# Mutations in a minibinder against a DUF503 domain-containing protein

The binder covered a surface of loops, strand residues and one acidic helix end on its target, a DUF503 domain-containing protein from Synergistota. Every structure and outcome described here was computed rather than measured.

Target sequence: MIGEQALFCGVLVVQLKIPGAASLKDRRQVTRSLLERARSRFNVSSADLGPEGSFQDGFLAFSAVSSSLSEAGERLDLLLRMIRSMEEKGEFLLVREIKEVERYAGFQD

Starting binder, 83 residues: ESGFKKVNKLISSSDSPEGKRLARLALASLDISPGAKISEEELEIVWDLVAKRANVDKEKVKKAILDLINEMKAKGIEEAEKQ

Structure prediction before any mutation:
Amino acid sequence: MIGEQALFCGVLVVQLKIPGAASLKDRRQVTRSLLERARSRFNVSSADLGPEGSFQDGFLAFSAVSSSLSEAGERLDLLLRMIRSMEEKGEFLLVREIKEVERYAGFQD
Amino acid sequence: ESGFKKVNKLISSSDSPEGKRLARLALASLDISPGAKISEEELEIVWDLVAKRANVDKEKVKKAILDLINEMKAKGIEEAEKQ
């Protein structure tokens, strides 16, 4: 779609519950650990989407840009596997995840 | 070790991946933040579901969840006193 080059962007959003968090500092420790590991291990952009005012809830987003649909999806699947491993170790509860990979049309104008 | 990690260890001992997932969702439905009001009926429903779904001893789950709730209440008081 961008001329002859393919461009894909994968997005993963996870909804977390953090029952062990009693403060915003506790929440930040958990969410920053996940966000930083995701960036370091999987070369994704990441963001904490809130919500504000709750220290036991987290919506975290990740994005992977790629020239390959399968590579974007697989990289996010590996990230989700790490997230599930962190849940298994008791860092949080994973309530929901949404993954989408889209092809971008880019410079069609 | 945090009270949540103790509850999670009980759930993680399950041999059923789907049972663990469903048990964790049941636990996630409970609002245990400091200051939360939780009826005894709601608590019993949740620990029964966690124990059943993870196939773990209900009395151990009950004790672990109650300990976690008491830990959160105590931490809420400590956080308020820092302000």

In the starting model, binder F4 rested against the target's P19, G90, F92 and L93. Binder helix 2 covered target L93 and V95, while its K20 and R24 formed salt bridges with target E88. The next binder loop reached target F55 and Q56, and helix 4 met target G20 and A22. Each variant was made from the current lead, initially this design, and compared with it. Mutated positions are always the binder's.

1. K to E at position 5, R to Y at position 24 and M to V at position 72 scored far below the starting design. R24 had paired with target E88, while K5 and M72 had touched target G90 and G20, respectively. The variant could not be placed reliably. Trading away positive charge near an acidic helix may have contributed.

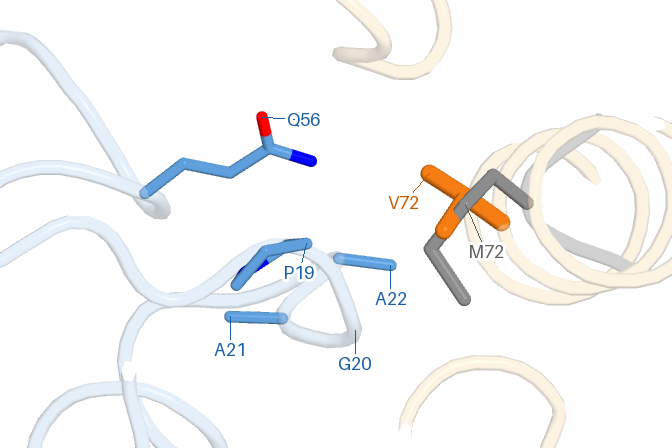
M to V at position 72 beside target P19 to A22, with the old side chain gray, the new one orange and target residues blue. Only one of the repeated predictions is pictured each time, with dashes for its possible hydrogen bonds; some don't hold up in repeat predictions, and the text doesn't count them.

2. K to H at position 5, L to F at position 68 and M to L at position 72 were strongly disfavored by the calculation. L68 had grazed target P19, and M72 had lain against target G20. No dependable complex emerged, so crowding of this loop by a ring or branched side chain is only a possibility.

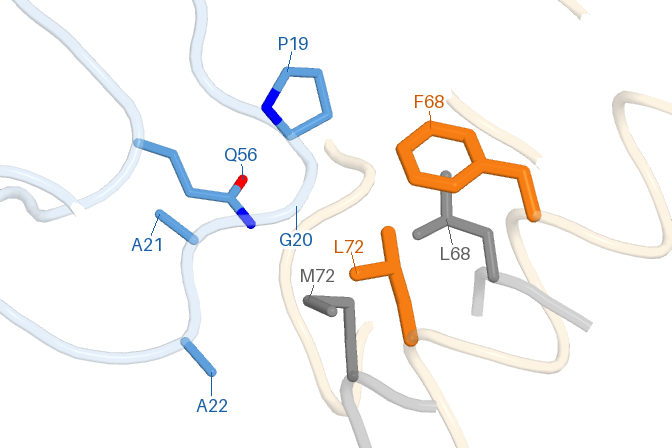
M to L at position 72 and L to F at position 68, with target P19 to A22.

3. With I to L at position 32, V to I at position 50 and M to N at position 72, the modelled interface improved, and this variant became the current lead. Where methionine had leaned on target G20, N72 hydrogen-bonded to the backbone of target P19 and touched A22. A small amide plausibly suits the exposed backbone of this loop. Position 32 exchanged contact with target P19 for a backbone hydrogen bond to Q56, and position 50 had no stable contact. Elsewhere, binder L68 settled against target P19, and binder K75 gained a hydrogen bond to the target's G20 backbone and a salt bridge with D26. Binder S12 lost its hydrogen bond to target E88. No single mutation could be credited.

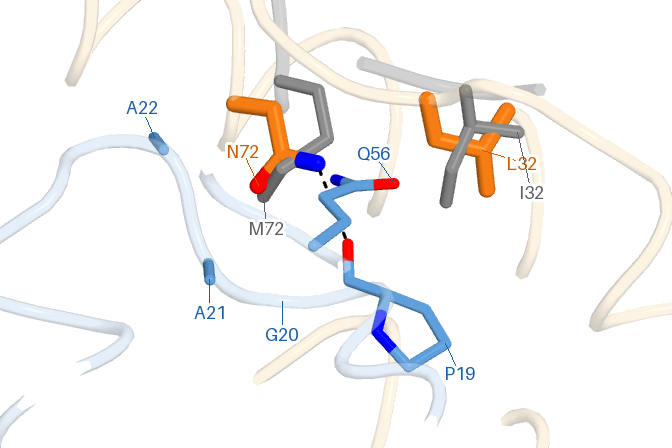
M to N at position 72 and I to L at position 32, with target P19 to A22 and Q56.

4. N to S at position 8, R to V at position 24 and G to N at position 76 came out far behind in the prediction, without a reliable placement. N8 had hydrogen-bonded to the backbone of target E88, and R24 had paired with E87 and E88; G76 had no lasting contact. Valine cannot form those salt bridges, and serine may have lacked the necessary reach.

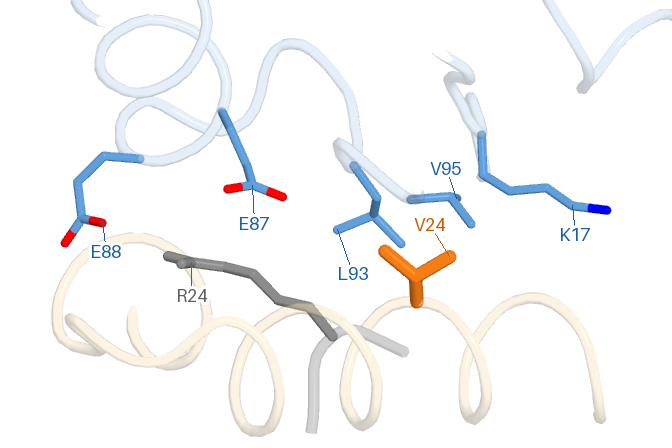
R to V at position 24, overlaid on the earlier design's pose, with target E87, E88 and L93.

5. The variant with P to E at position 17, L to Q at position 22 and R to Y at position 53 was superior by the score, and all three mutations were carried forward. None of these positions, in helices 2 and 3, steadily touched the target before or after, so the contacts did not explain the gain.

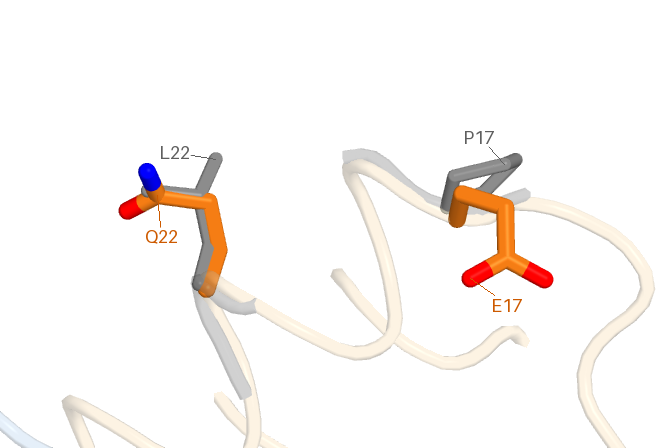
P to E at position 17 and L to Q at position 22, with no target residue near enough to draw.

6. After P to Q at position 34, L to Q at position 68 and N to H at position 72, the modelled interface deteriorated sharply and its geometry became uncertain. P34 had fitted against target A22 and F55, while L68 and N72 had engaged target P19. The glutamines may have matched these nonpolar contacts poorly, and histidine may have missed the backbone hydrogen bond.

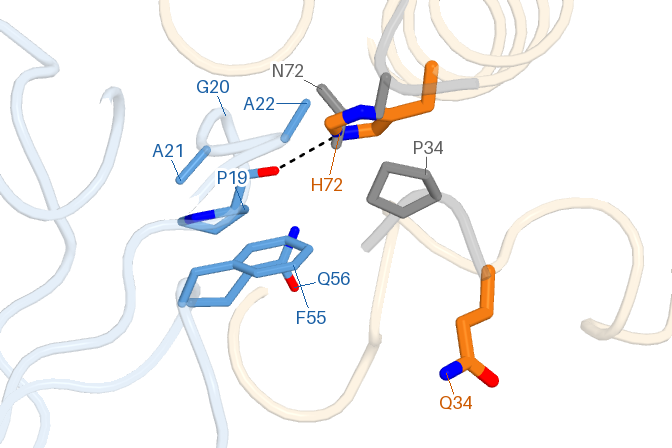
N to H at position 72 and P to Q at position 34, with target P19, A22 and F55.

7. A to T at position 28, D to N at position 31 and L to M at position 32 scored far below the current lead. Position 28 shifted from target K17 to L93 and V95, N31 only brushed target Q56, and M32 kept the backbone hydrogen bond to Q56. Binder R24 lost its salt bridge with target E87, and binder L25 and L27 lost contact with target V95 and P19, respectively. The branched threonine may have displaced helix 2.

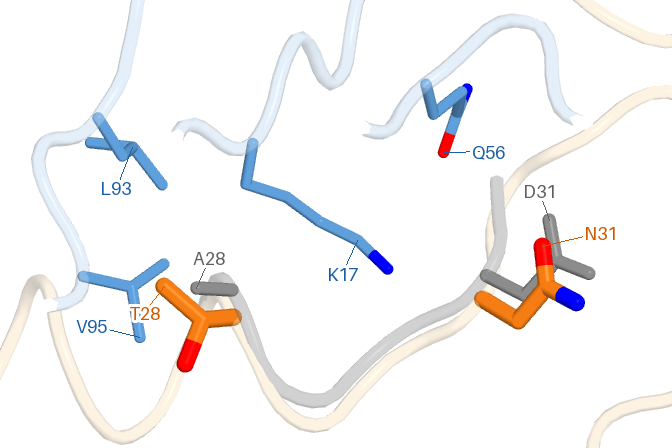
A to T at position 28 and D to N at position 31, with target K17, Q56, L93 and V95.

8. D to K at position 31, K to G at position 75 and E to L at position 79 were heavily disfavored, leaving no trustworthy complex. K75 had engaged target G20, A22 and D26, through contacts that glycine has no side chain to supply. E79 had touched target S23. D31 had lain close to target K17, where a lysine might be repelled.

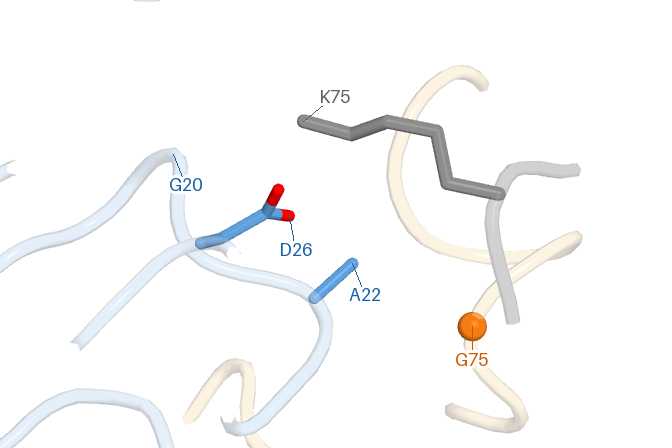
K to G at position 75, overlaid on the earlier design's pose, with target G20, A22 and D26.

9. N to F at position 8, E to Q at position 42 and K to R at position 73 came out ahead in the prediction and were retained. F8 gave up the asparagine's hydrogen bond but spread across target E87, E88, G90 and L93. Binder S33 gained contact with target F55. Binder K20 lost its salt bridge, and binder F4 and R24 lost their packing against target G90 and E87, respectively. Positions 42 and 73 made no stable target contact, so surface burial by the ring is the likeliest explanation, although it was not tested alone.

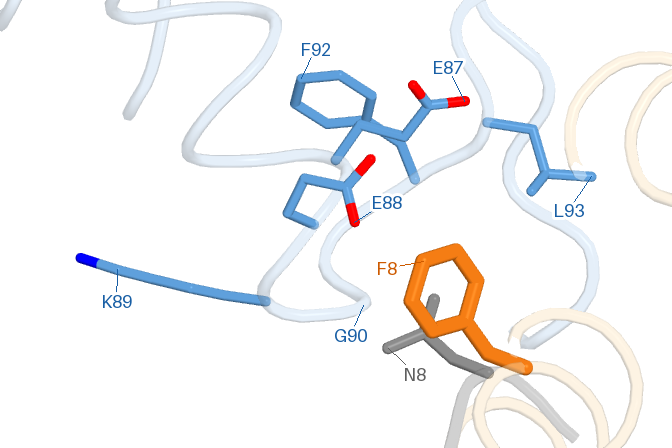
N to F at position 8, with target E87, E88, G90 and L93.

10. The combination of F to L at position 8, A to E at position 28 and L to E at position 32 was far inferior by the score, and its placement was unresolved. Leucine may have covered less of the patch between target E87 and L93. A28 had sat against target K17, and L32 beside Q56, where charged side chains may have fitted poorly.

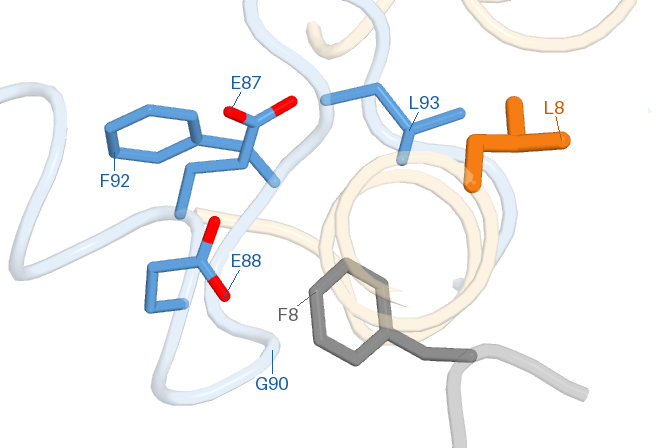
F to L at position 8, overlaid on the earlier design's pose, with target E87, E88, G90 and L93.

11. A to V at position 28, L to K at position 68 and N to K at position 72 fell far behind, with no dependable binding mode predicted. Lysines replaced both a nonpolar contact and a hydrogen bond at target P19, possibly leaving their charges unpaired. Valine may also have crowded target K17.

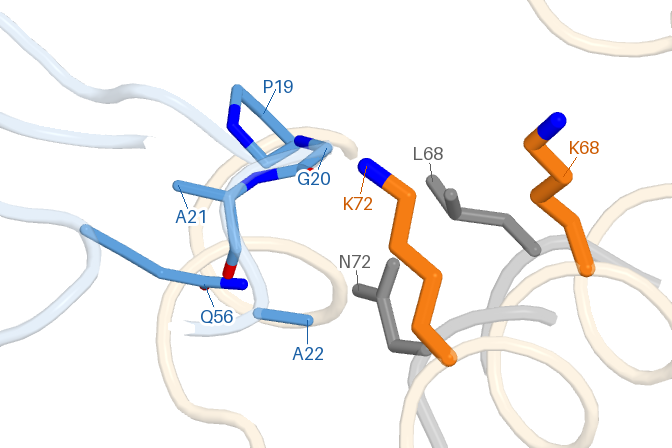
N to K at position 72 and L to K at position 68, overlaid on the earlier design's pose, with target P19 to A22.

12. K to H at position 5, L to Y at position 27 and N to W at position 72 scored far below the current lead. K5 had been marginal to the interface, but L27 had spanned target P19 and L93, and N72 had bonded to the P19 backbone. The larger rings may not have fitted, though the model was too uncertain to show this.

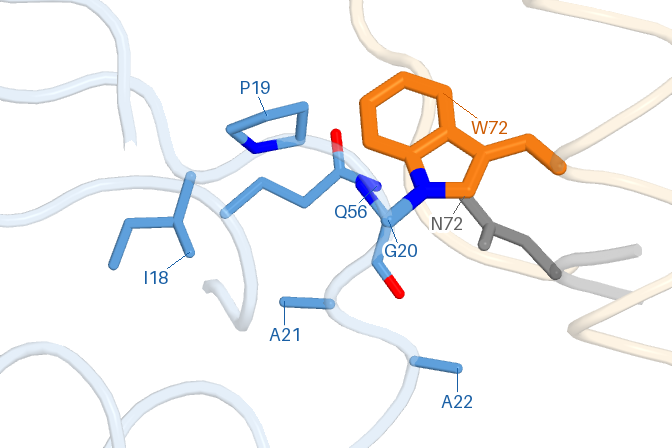
N to W at position 72, with target I18 to A22.

13. With L to M at position 27, P to S at position 34 and N to D at position 72, the modelled interface deteriorated greatly and could not be defined. Aspartate resembles asparagine in shape but cannot donate a hydrogen bond to the carbonyl of target P19. The packing of L27 against target L93, and of P34 against target F55, may also have suffered.

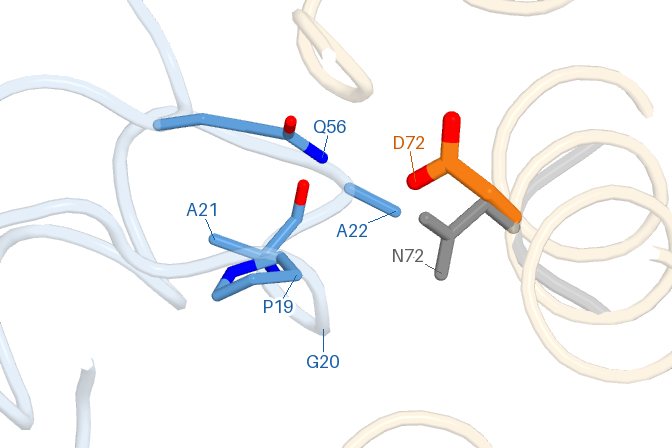
N to D at position 72, overlaid on the earlier design's pose, with target P19 to A22.

14. F to W at position 4, R to N at position 24 and L to Q at position 30 were strongly disfavored by the calculation. W4 kept target P19 and L93, added G20 and a hydrogen bond to the G90 backbone, but lost F92. N24 touched target L93 without either salt bridge, while Q30 preserved a backbone hydrogen bond to target K17. Binder F8 left target E87 and L93 for K89, binder L27 lost target P19, and binder R21 bonded to the backbone of target L94. The new hydrogen bonds apparently did not offset the lost charge pairing and packing.

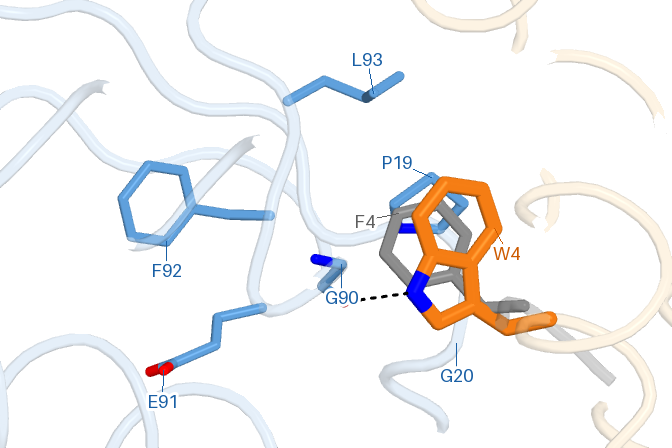
F to W at position 4, with target P19, G20, G90, F92 and L93.

15. F to H at position 8, L to M at position 27 and L to D at position 68 proved far inferior by the score, giving no credible arrangement. The original residues had together covered target P19 and L93. A more polar ring and a carboxylate were probably poor partners for these nonpolar side chains.

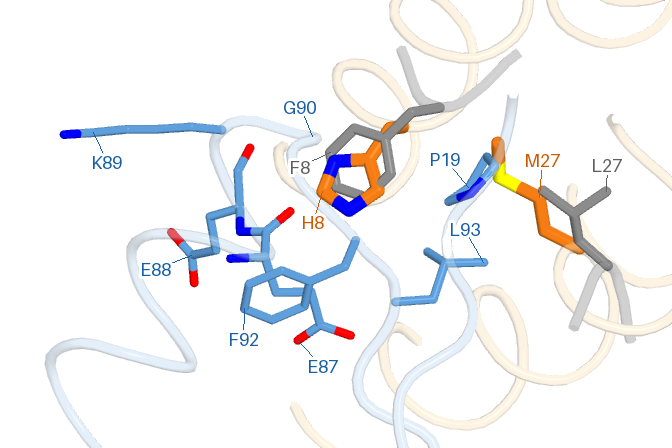
F to H at position 8 and L to M at position 27, with target P19, E88, G90 and L93.

16. A to E at position 28, L to Q at position 30 and K to W at position 75 came out far behind in the prediction, with the binder's position unsettled. A28 and the L30 backbone had met target K17. Any attraction between glutamate and that lysine was evidently insufficient, and tryptophan could not replace the salt bridge to target D26.

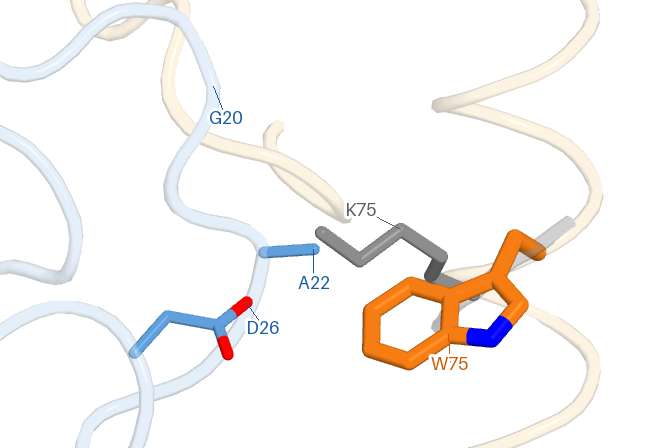
K to W at position 75, overlaid on the earlier design's pose, with target G20, A22 and D26.

17. F to I at position 4, F to T at position 8 and N to Q at position 72 scored far lower and yielded no reliable complex. Both rings around target L93 were gone, presumably leaving that patch underfilled. Glutamine kept an amide, but its extra length may have misaligned it with target P19.

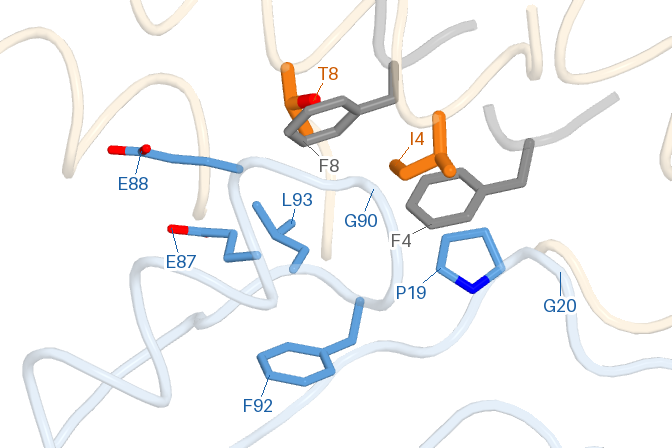
F to I at position 4 and F to T at position 8, with target P19, G90, F92 and L93.

18. F to V at position 4, K to M at position 5 and N to A at position 72 were heavily disfavored, and the new contacts could not be established. K5 had only skimmed target K89 and G90. More probably, valine was too small to span target P19, F92 and L93, or the loss of the N72 hydrogen bond mattered.

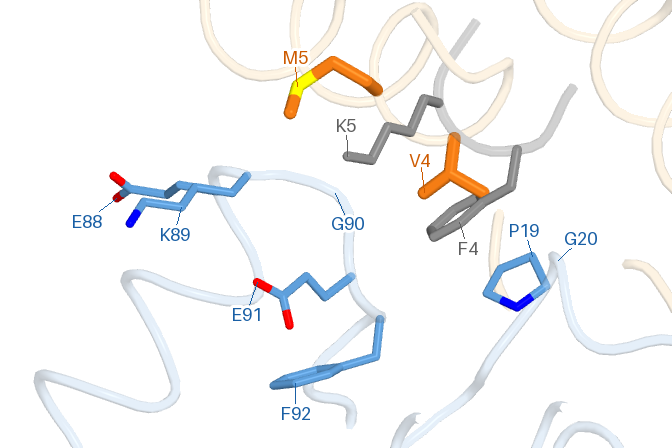
F to V at position 4 and K to M at position 5, with target P19, K89, G90 and F92.

19. K to L at position 5, L to N at position 32 and P to W at position 34 fell far behind the current lead, without a well-defined complex. L32 had bonded to target Q56 through its backbone, and P34 had nestled against target A22 and F55. Replacing a compact, rigid proline with tryptophan may have distorted this binder loop.

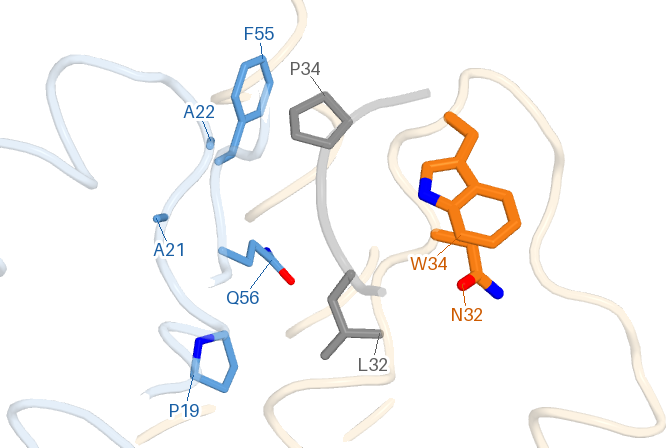
P to W at position 34 and L to N at position 32, overlaid on the earlier design's pose, with target A22, F55 and Q56.

The best design overall was variant 9, which combined the mutations of variants 3, 5 and 9. It scored far above the starting design, and its interface was predicted with confidence.

Final sequence: ESGFKKVFKLISSSDSEEGKRQARLALASLDLSPGAKISEEQLEIVWDLIAKYANVDKEKVKKAILDLINENRAKGIEEAEKQ

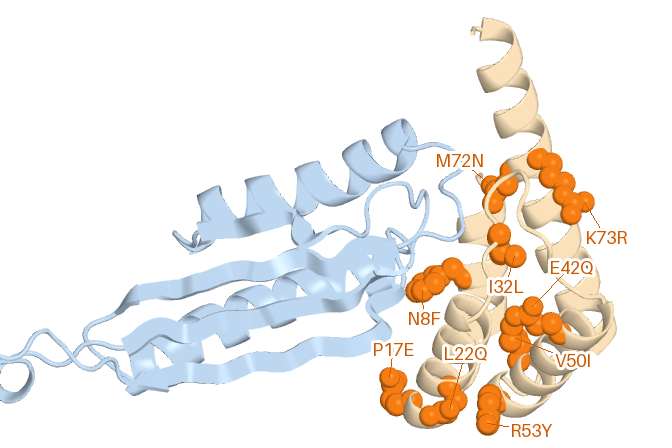
The final complex, with the target pale blue, the binder pale orange and side chains that differ from the start as orange spheres.

Because mutations were made in groups, the preferences at individual positions are inferences. The predictions favored a nonpolar center over target P19, F92, L93 and V95, formed by phenylalanines at binder positions 4 and 8 and leucines at 25, 27 and 68. Around it, they favored an arginine at 24 for target E87 and E88, a lysine at 75 for target D26, and a short hydrogen-bond donor, asparagine, at 72 for the target's P19 backbone. A small alanine at 28 fitted against target K17. Binder residues 30, 32 and 33 supplied backbone hydrogen bonds to target K17 and Q56, with a proline at 34 against target A22 and F55. The calculation disfavored variants that shrank the phenylalanines, removed the positive charge at 24 or 75, enlarged position 28, made position 68 polar, or replaced P34 or N72.